# Edits to a minibinder against a bacterial acyl-CoA dehydrogenase family protein

The target is a bacterial acyl-CoA dehydrogenase family protein.

Target sequence: MFNPGEKQPQGWLLHIPAVYFGIATGAYEEALYFANHYRSNAMPAPVGSFPTVQQKLGEIRVLLLEMEYFLFGVAKEWDEADQAMRSTMGEVLSAVKIATVNNALKVVDLAMRIVGARSLSQSHPLSRAYRDVRAGLHNPPMEDMVYTHLAKGVLTF

Starting binder sequence: MIEELIELLKEVAEAPSSVAIVALVTILAMIYYFRFSKDDPERSKRLIKRMRRILRRYRRLRGKKDD

Predicted starting complex, target first:
């Protein structure tokens, strides 16, 4: 996807993190529906009434807000940039991909913890979502290469 | 859901942008991965409405320079 010899970042690179944001949003909706409607065998209350579930839902919401503002903020900057400015945006485009994939993995993991054992079934969409977001760590640009590149951009030696 | 998606597509067609395309891809990915989850039929509507609100927010900021 990102060719080392290319010097021009391309706007369609934002589509990759948009996919992961969509998966994370859907995982949140699955966990929210479960928390609102499923009742524990041990108690006659919705799963969402348990403090540990509320903490996980709250953490998910923070992660989604981070993804939203970073992703759409970069998209807005790209829309407003001329060609010269766009040629300088490679670092932030790489950063938003890495941040979004990592946040999406955390969201899906927390969602699966809320839903519990049902989410491990091969047919459950959370199981598929987790595997596909996990695989996103191996799509270029790779996390360790991005971190190294960003560090080299500010080091003076 | 189809009605909300059609309105979103009209808004995108009127002002194409990376913000708009990112919003569309977000919706399509959610629908694709969760297409068989039928427990909450309103989730797609909520996401489409949220994306339309994001689009209007960023369009309004671009248009606010003259107020």

All structures and outcomes are computed predictions of the interface, with no experiment behind them.

## Tyr58→Trp

Tyr58→Trp, in binder helix 3, is expected to make little difference, so the starting design remains the incumbent. The tyrosine rests against target Phe72 and Lys76, whereas the larger tryptophan finds no lasting partner. Those contacts appear dispensable in this background.

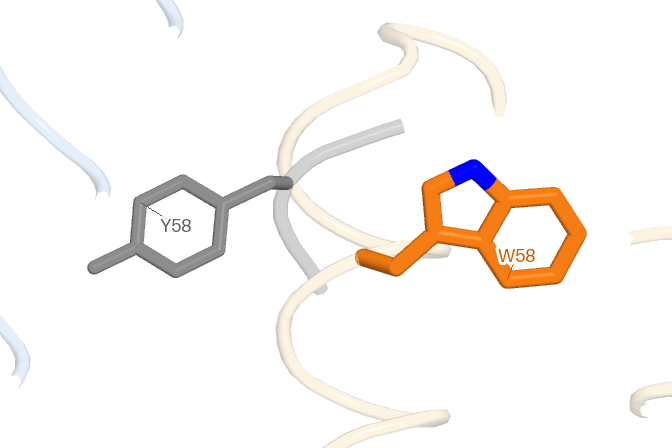
Tyr58→Trp with the old binder overlaid on the new pose, old side chain gray and new orange; target residues, blue in the close-ups, are too distant to appear here. Dashes in these pictures mark polar contacts in a single prediction; a bond that most other predictions lack is treated as absent in the text.

## Ala29→Gln and Asp40→Glu

Ala29→Gln in helix 2 and Asp40→Glu in helix 3 are together expected to hurt, and both are dropped. Gln29 keeps the alanine's contact with target Val19 and adds Gly22, while Glu40 retains the negative charge but largely loses target Tyr33. A long polar side chain may fit poorly at position 29, though either edit could be responsible.

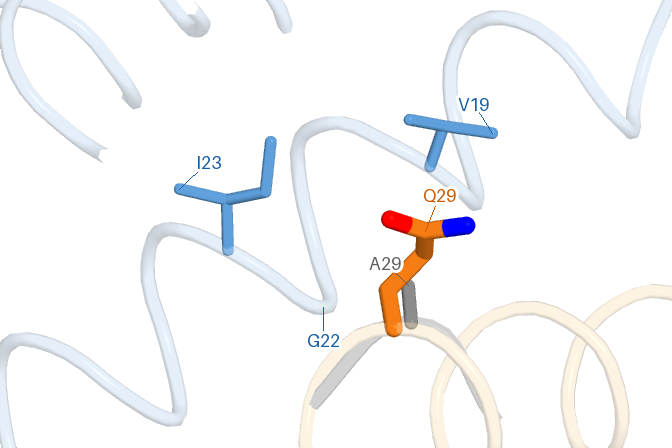
Ala29→Gln beside target Val19, Gly22 and Ile23.

## Ala23→Gly and Phe34→Leu

The helix 2 mutant carrying Ala23→Gly and Phe34→Leu is expected to hurt binding greatly and is discarded. Phe34 covers target Ile23, Gly26, Ala27, Glu30, Pro125 and Leu126, but leucine only grazes Gly26, Glu29 and Glu30. Gly23 nearly loses target Phe72. Reduced burial and glycine's low helix propensity are both plausible causes.

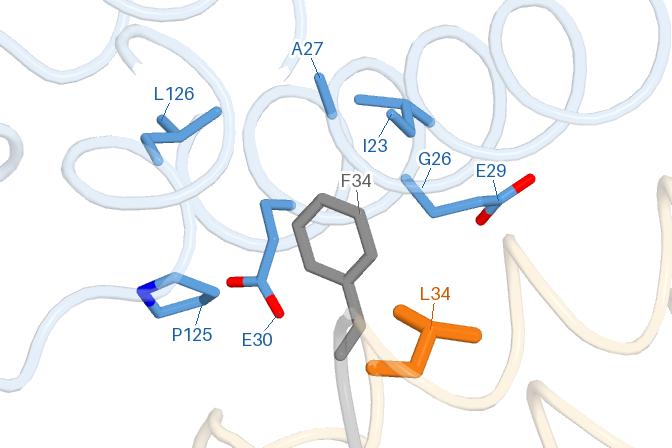
Phe34→Leu with target Ile23, Gly26, Ala27, Glu29, Glu30, Pro125 and Leu126.

## Ala23→Leu

Ala23→Leu is expected to be neutral, and the incumbent stands. Leucine lies against target Phe72 just as alanine does, suggesting that the site has room for a larger nonpolar group without rewarding it.

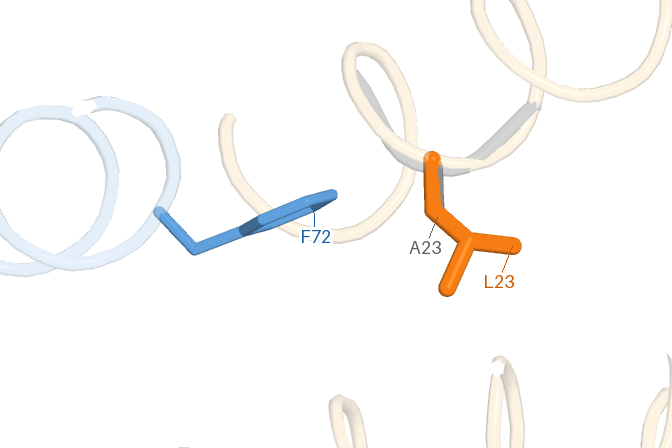
Ala23→Leu next to target Phe72.

## Val25→Tyr

Little change is expected from Val25→Tyr in helix 2, so valine stays. The tyrosine trades contacts with target Ala18 and Val19 for one with His15, and the gain may roughly offset the loss.

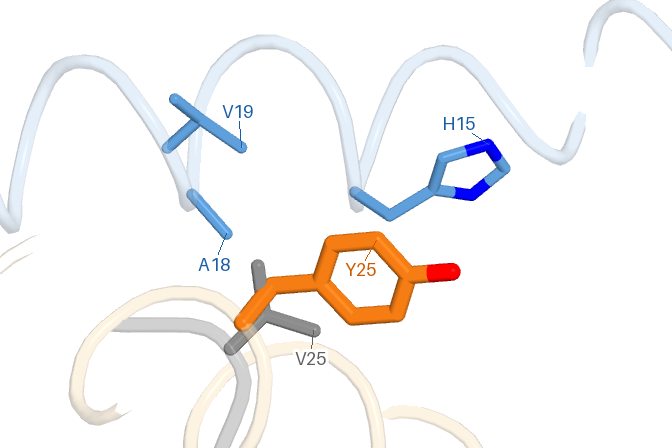
Val25→Tyr with target His15, Ala18 and Val19.

## Arg46→Gln and Arg57→Thr

Arg46→Gln and Arg57→Thr, both in helix 3, are expected neither to help nor to hurt as a pair, and are not kept. The arginines form salt bridges to target Glu29 and Glu68, respectively. Their replacements hydrogen-bond to the same glutamates, with Gln46 also touching target Tyr33 and Thr57 touching Phe72. Neutral polar groups seem able to substitute for these charges.

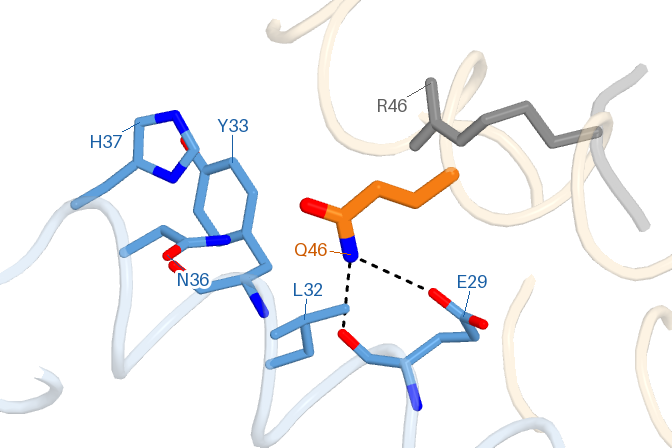
Arg46→Gln, with the old binder overlaid on the new pose, near target Glu29, Leu32 and Tyr33.

## Met30→Gln and Asp40→Ile

Combining Met30→Gln in helix 2 with Asp40→Ile is expected to help, and this mutant becomes the incumbent. Gln30 preserves the methionine's contacts with target Gly22 and Gly26 and adds packing and a hydrogen bond to Thr25. Ile40 gives up target Tyr33 and has no persistent contact, but the edit removes a negative charge near target Glu29. The gain could come from the new bond, reduced repulsion or both.

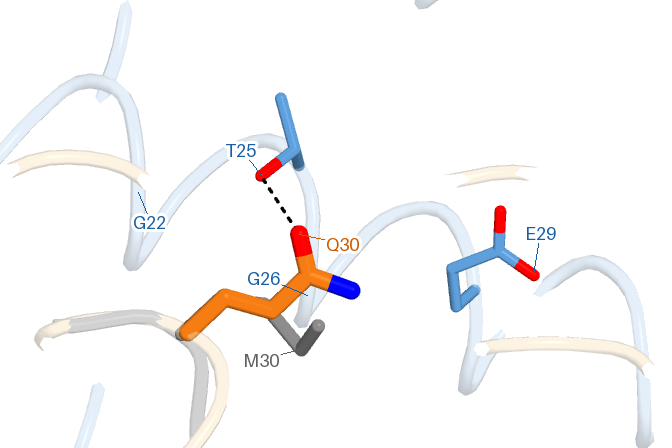
Met30→Gln with target Gly22, Thr25, Gly26 and Glu29.

## Lys49→Glu

The charge reversal Lys49→Glu in helix 3 is expected to leave binding about level and is not adopted. Neither side chain engages the target consistently, which probably explains the indifference.

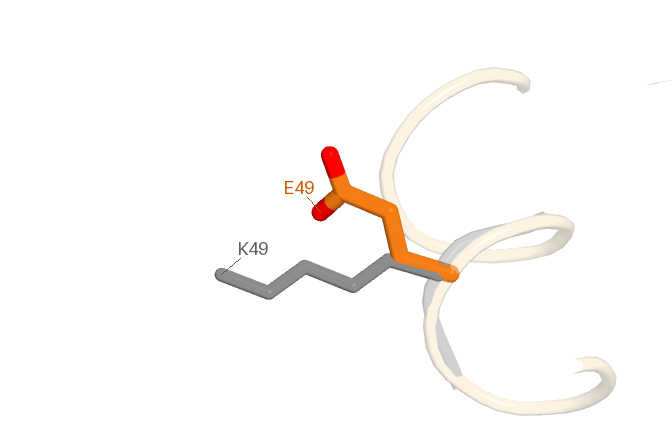
Lys49→Glu, with no target residue near enough to draw.

## Thr26→Phe and Arg46→Gly

Thr26→Phe in helix 2, paired with Arg46→Gly, is expected to hurt severely, so the incumbent stays. Thr26 touches target Phe21 and hydrogen-bonds to the backbone of Ala18. Phenylalanine loses that bond and spreads over target Phe21, Gly22 and Thr25, while binder Gln30 loses its bond to Thr25. Gly46 abandons the salt bridge to target Glu29. Crowding by the ring and the missing bridge may both contribute.

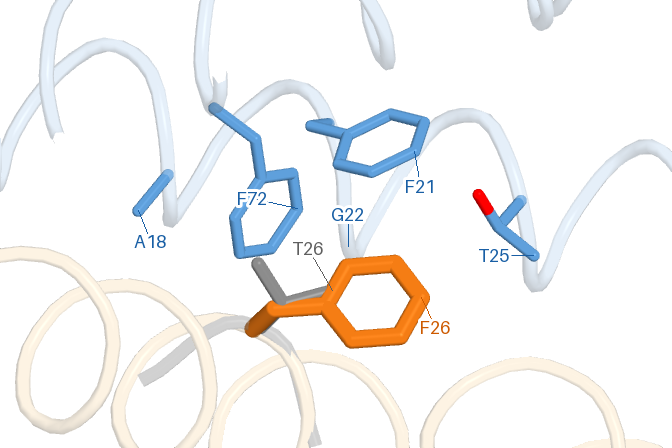
Thr26→Phe among target Ala18, Phe21, Gly22, Thr25 and Phe72.

## Arg46→Lys

With Arg46→Lys, no appreciable change is expected, and arginine is retained. Lysine packs less against target Glu29 but keeps the salt bridge, so the polar interaction appears to matter more than the arginine's shape.

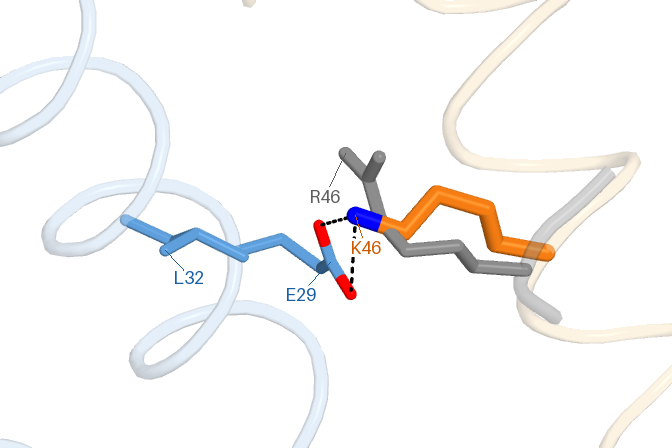
Arg46→Lys near target Glu29 and Leu32.

## Arg46→Ile

Arg46→Ile is expected to hurt and is rejected. Isoleucine still touches target Glu29 but offers its carboxylate neither a charge nor a hydrogen bond. Alongside the lysine, glutamine and glycine mutants, this suggests that binder position 46 needs to supply a polar partner for Glu29.

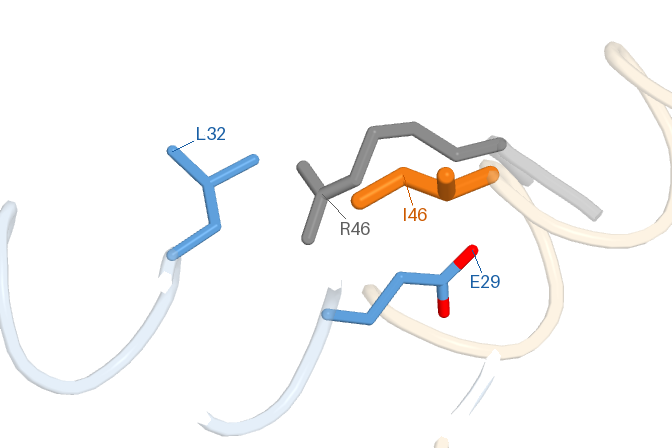
Arg46→Ile near target Glu29 and Leu32.

## Val19→Met

Early in binder helix 2, Val19→Met is expected to have little effect, leaving the incumbent in place. Both residues contact target Phe72, Ala75 and Lys76 and make a backbone hydrogen bond to Asp79. The longer side chain apparently reaches nothing more of use.

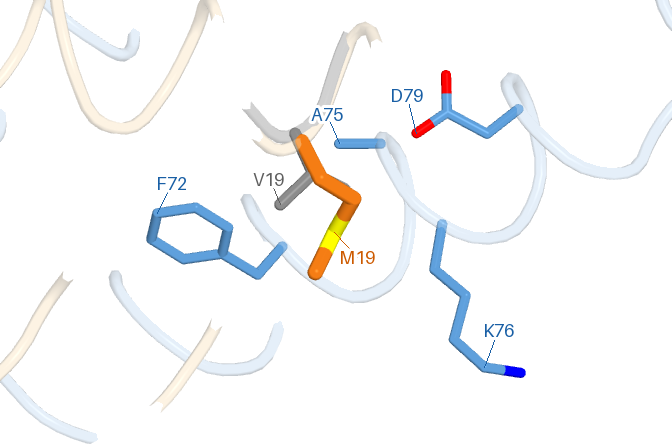
Val19→Met with target Phe72, Ala75, Lys76 and Asp79.

## Pro16→Met and Tyr58→Arg

Pro16→Met, in the loop before helix 2, and Tyr58→Arg are jointly expected to hurt greatly, and neither is kept. Met16 loses the proline's contact with target Asp79. Arg58 holds target Phe72 but releases Gly73 and Lys76. Since tryptophan sheds the contacts of position 58 without penalty, lost packing there is an incomplete explanation. A looser loop or a positive charge near Lys76 may contribute.

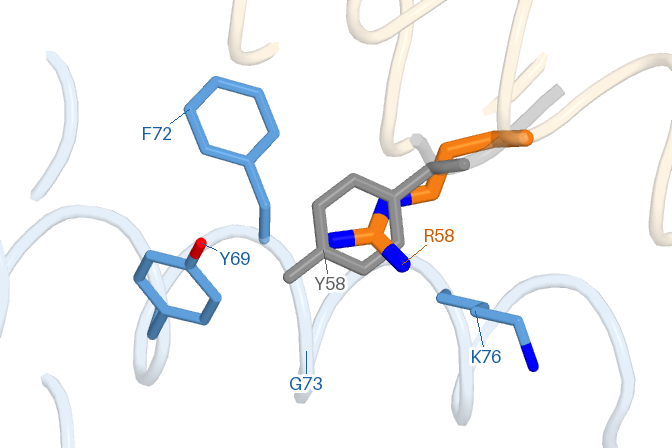
Tyr58→Arg with target Tyr69, Phe72, Gly73 and Lys76.

## Thr26→Val and Gln30→Met

Thr26→Val with the reversion Gln30→Met is expected to match the incumbent roughly, and is not carried forward. Val26 sits against target Ala18 and Phe21, and Met30 against Gly22, Thr25 and Gly26, but the hydrogen bonds to Ala18 and Thr25 disappear. Similar-sized packing groups therefore seem sufficient. This hints that Asp40→Ile contributes to the earlier gain, although no mutant isolates it.

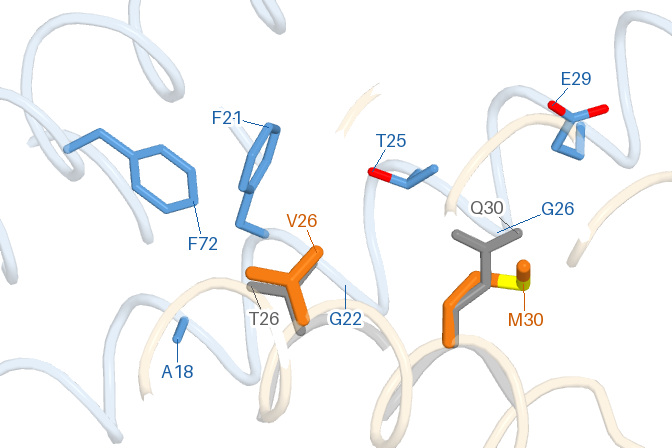
Thr26→Val and Gln30→Met with target Ala18, Phe21, Gly22, Thr25 and Gly26.

## Ala29→Arg and Arg43→Leu

Ala29→Arg together with Arg43→Leu in helix 3 is expected to hurt badly, and the mutant is dropped. Arg29 keeps target Val19 but loses Gly22, while Leu43 keeps target Glu29 but forfeits the salt bridge to Glu30. Both mutants that enlarge Ala29 fare poorly, consistent with limited room, yet each carries another edit that could account for the result.

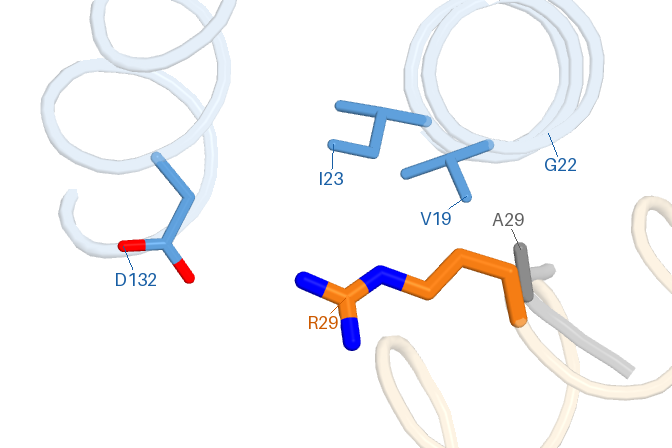
Ala29→Arg with target Val19, Gly22, Ile23 and Asp132.

## Ser17→Glu

At the start of helix 2, Ser17→Glu is expected to help, giving a new incumbent. Serine hydrogen-bonds to target Asp79 through both backbone and side chain, whereas glutamate keeps only the backbone bond. The contacts do not explain the gain. One possibility is that a negative charge stabilizes the amino end of the helix.

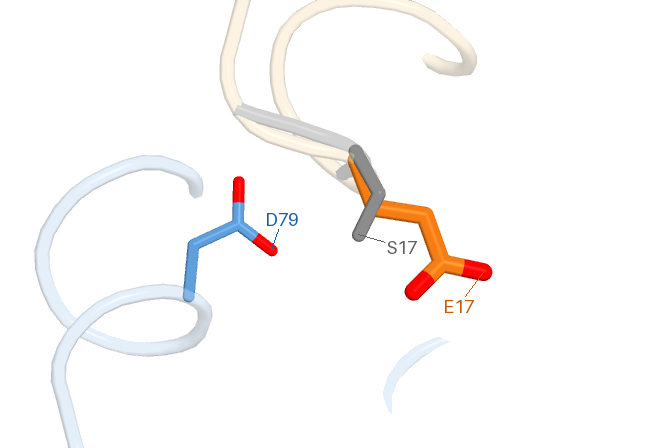
Ser17→Glu beside target Asp79.

## Tyr33→Met and Ser37→Gly

The binder edits Tyr33→Met in helix 2 and Ser37→Gly in the following loop are together expected to hurt, and are set aside. The tyrosine contacts target Ile23, Arg128 and Asp132, hydrogen-bonding to the last, while methionine retains only Ile23. Glycine loses the serine's hydrogen bond to target Glu30. Either loss could underlie the decline.

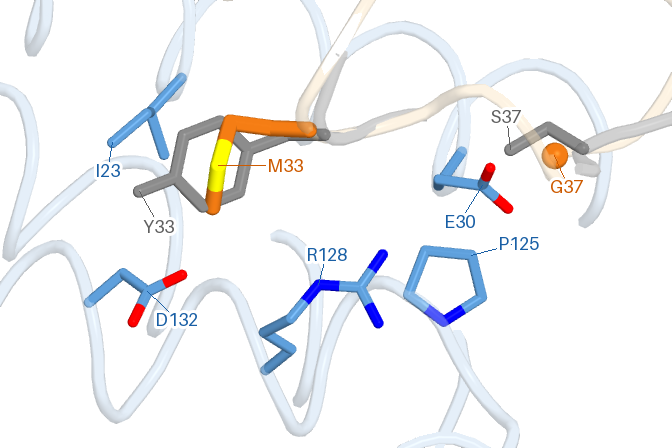
Tyr33→Met and Ser37→Gly with target Ile23, Glu30, Pro125, Arg128 and Asp132.

## The resulting design and the target's preferences

The best design carries Ser17→Glu, Met30→Gln and Asp40→Ile. Together these edits are expected to help greatly relative to the start, and the interface is predicted with confidence.

Final binder sequence: MIEELIELLKEVAEAPESVAIVALVTILAQIYYFRFSKDIPERSKRLIKRMRRILRRYRRLRGKKDD

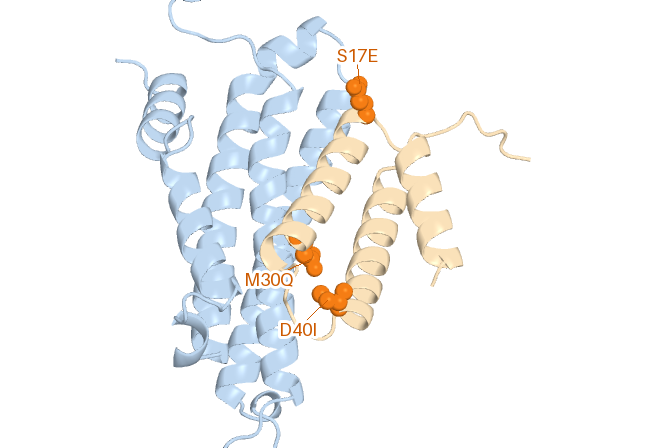
The final complex, with the target pale blue, the binder pale orange and side chains that differ from the start as orange spheres.

The predictions favor a binder whose helix 2 lays compact side chains against the target's helices. Binder Val22, Thr26 and Ala29 cover the surface around target Ala18, Gly22 and Phe72, with glutamine or possibly methionine at position 30 beside target Thr25. Aromatic residues appear preferable at binder positions 33 and 34, reaching target Ile23, Pro125 and Asp132. At the other end of the helix, binder residues 17 to 19 hold target Asp79 through backbone hydrogen bonds, with glutamate favored over serine at 17.

Along helix 3, the predictions favor cationic or hydrogen-bonding partners for target Glu29, Glu30 and Glu68, supplied by binder positions 46, 43 and 57, and probably no acid at 40. Extra bulk at binder positions 19, 23, 25 or 58 brings no predicted benefit. The clearest thing to avoid is a nonpolar residue at 46. Paired edits also argue, less directly, against large side chains at 26 and 29, glycine within the helices, loss of the rings at 33 and 34, and combining methionine at 16 with arginine at 58.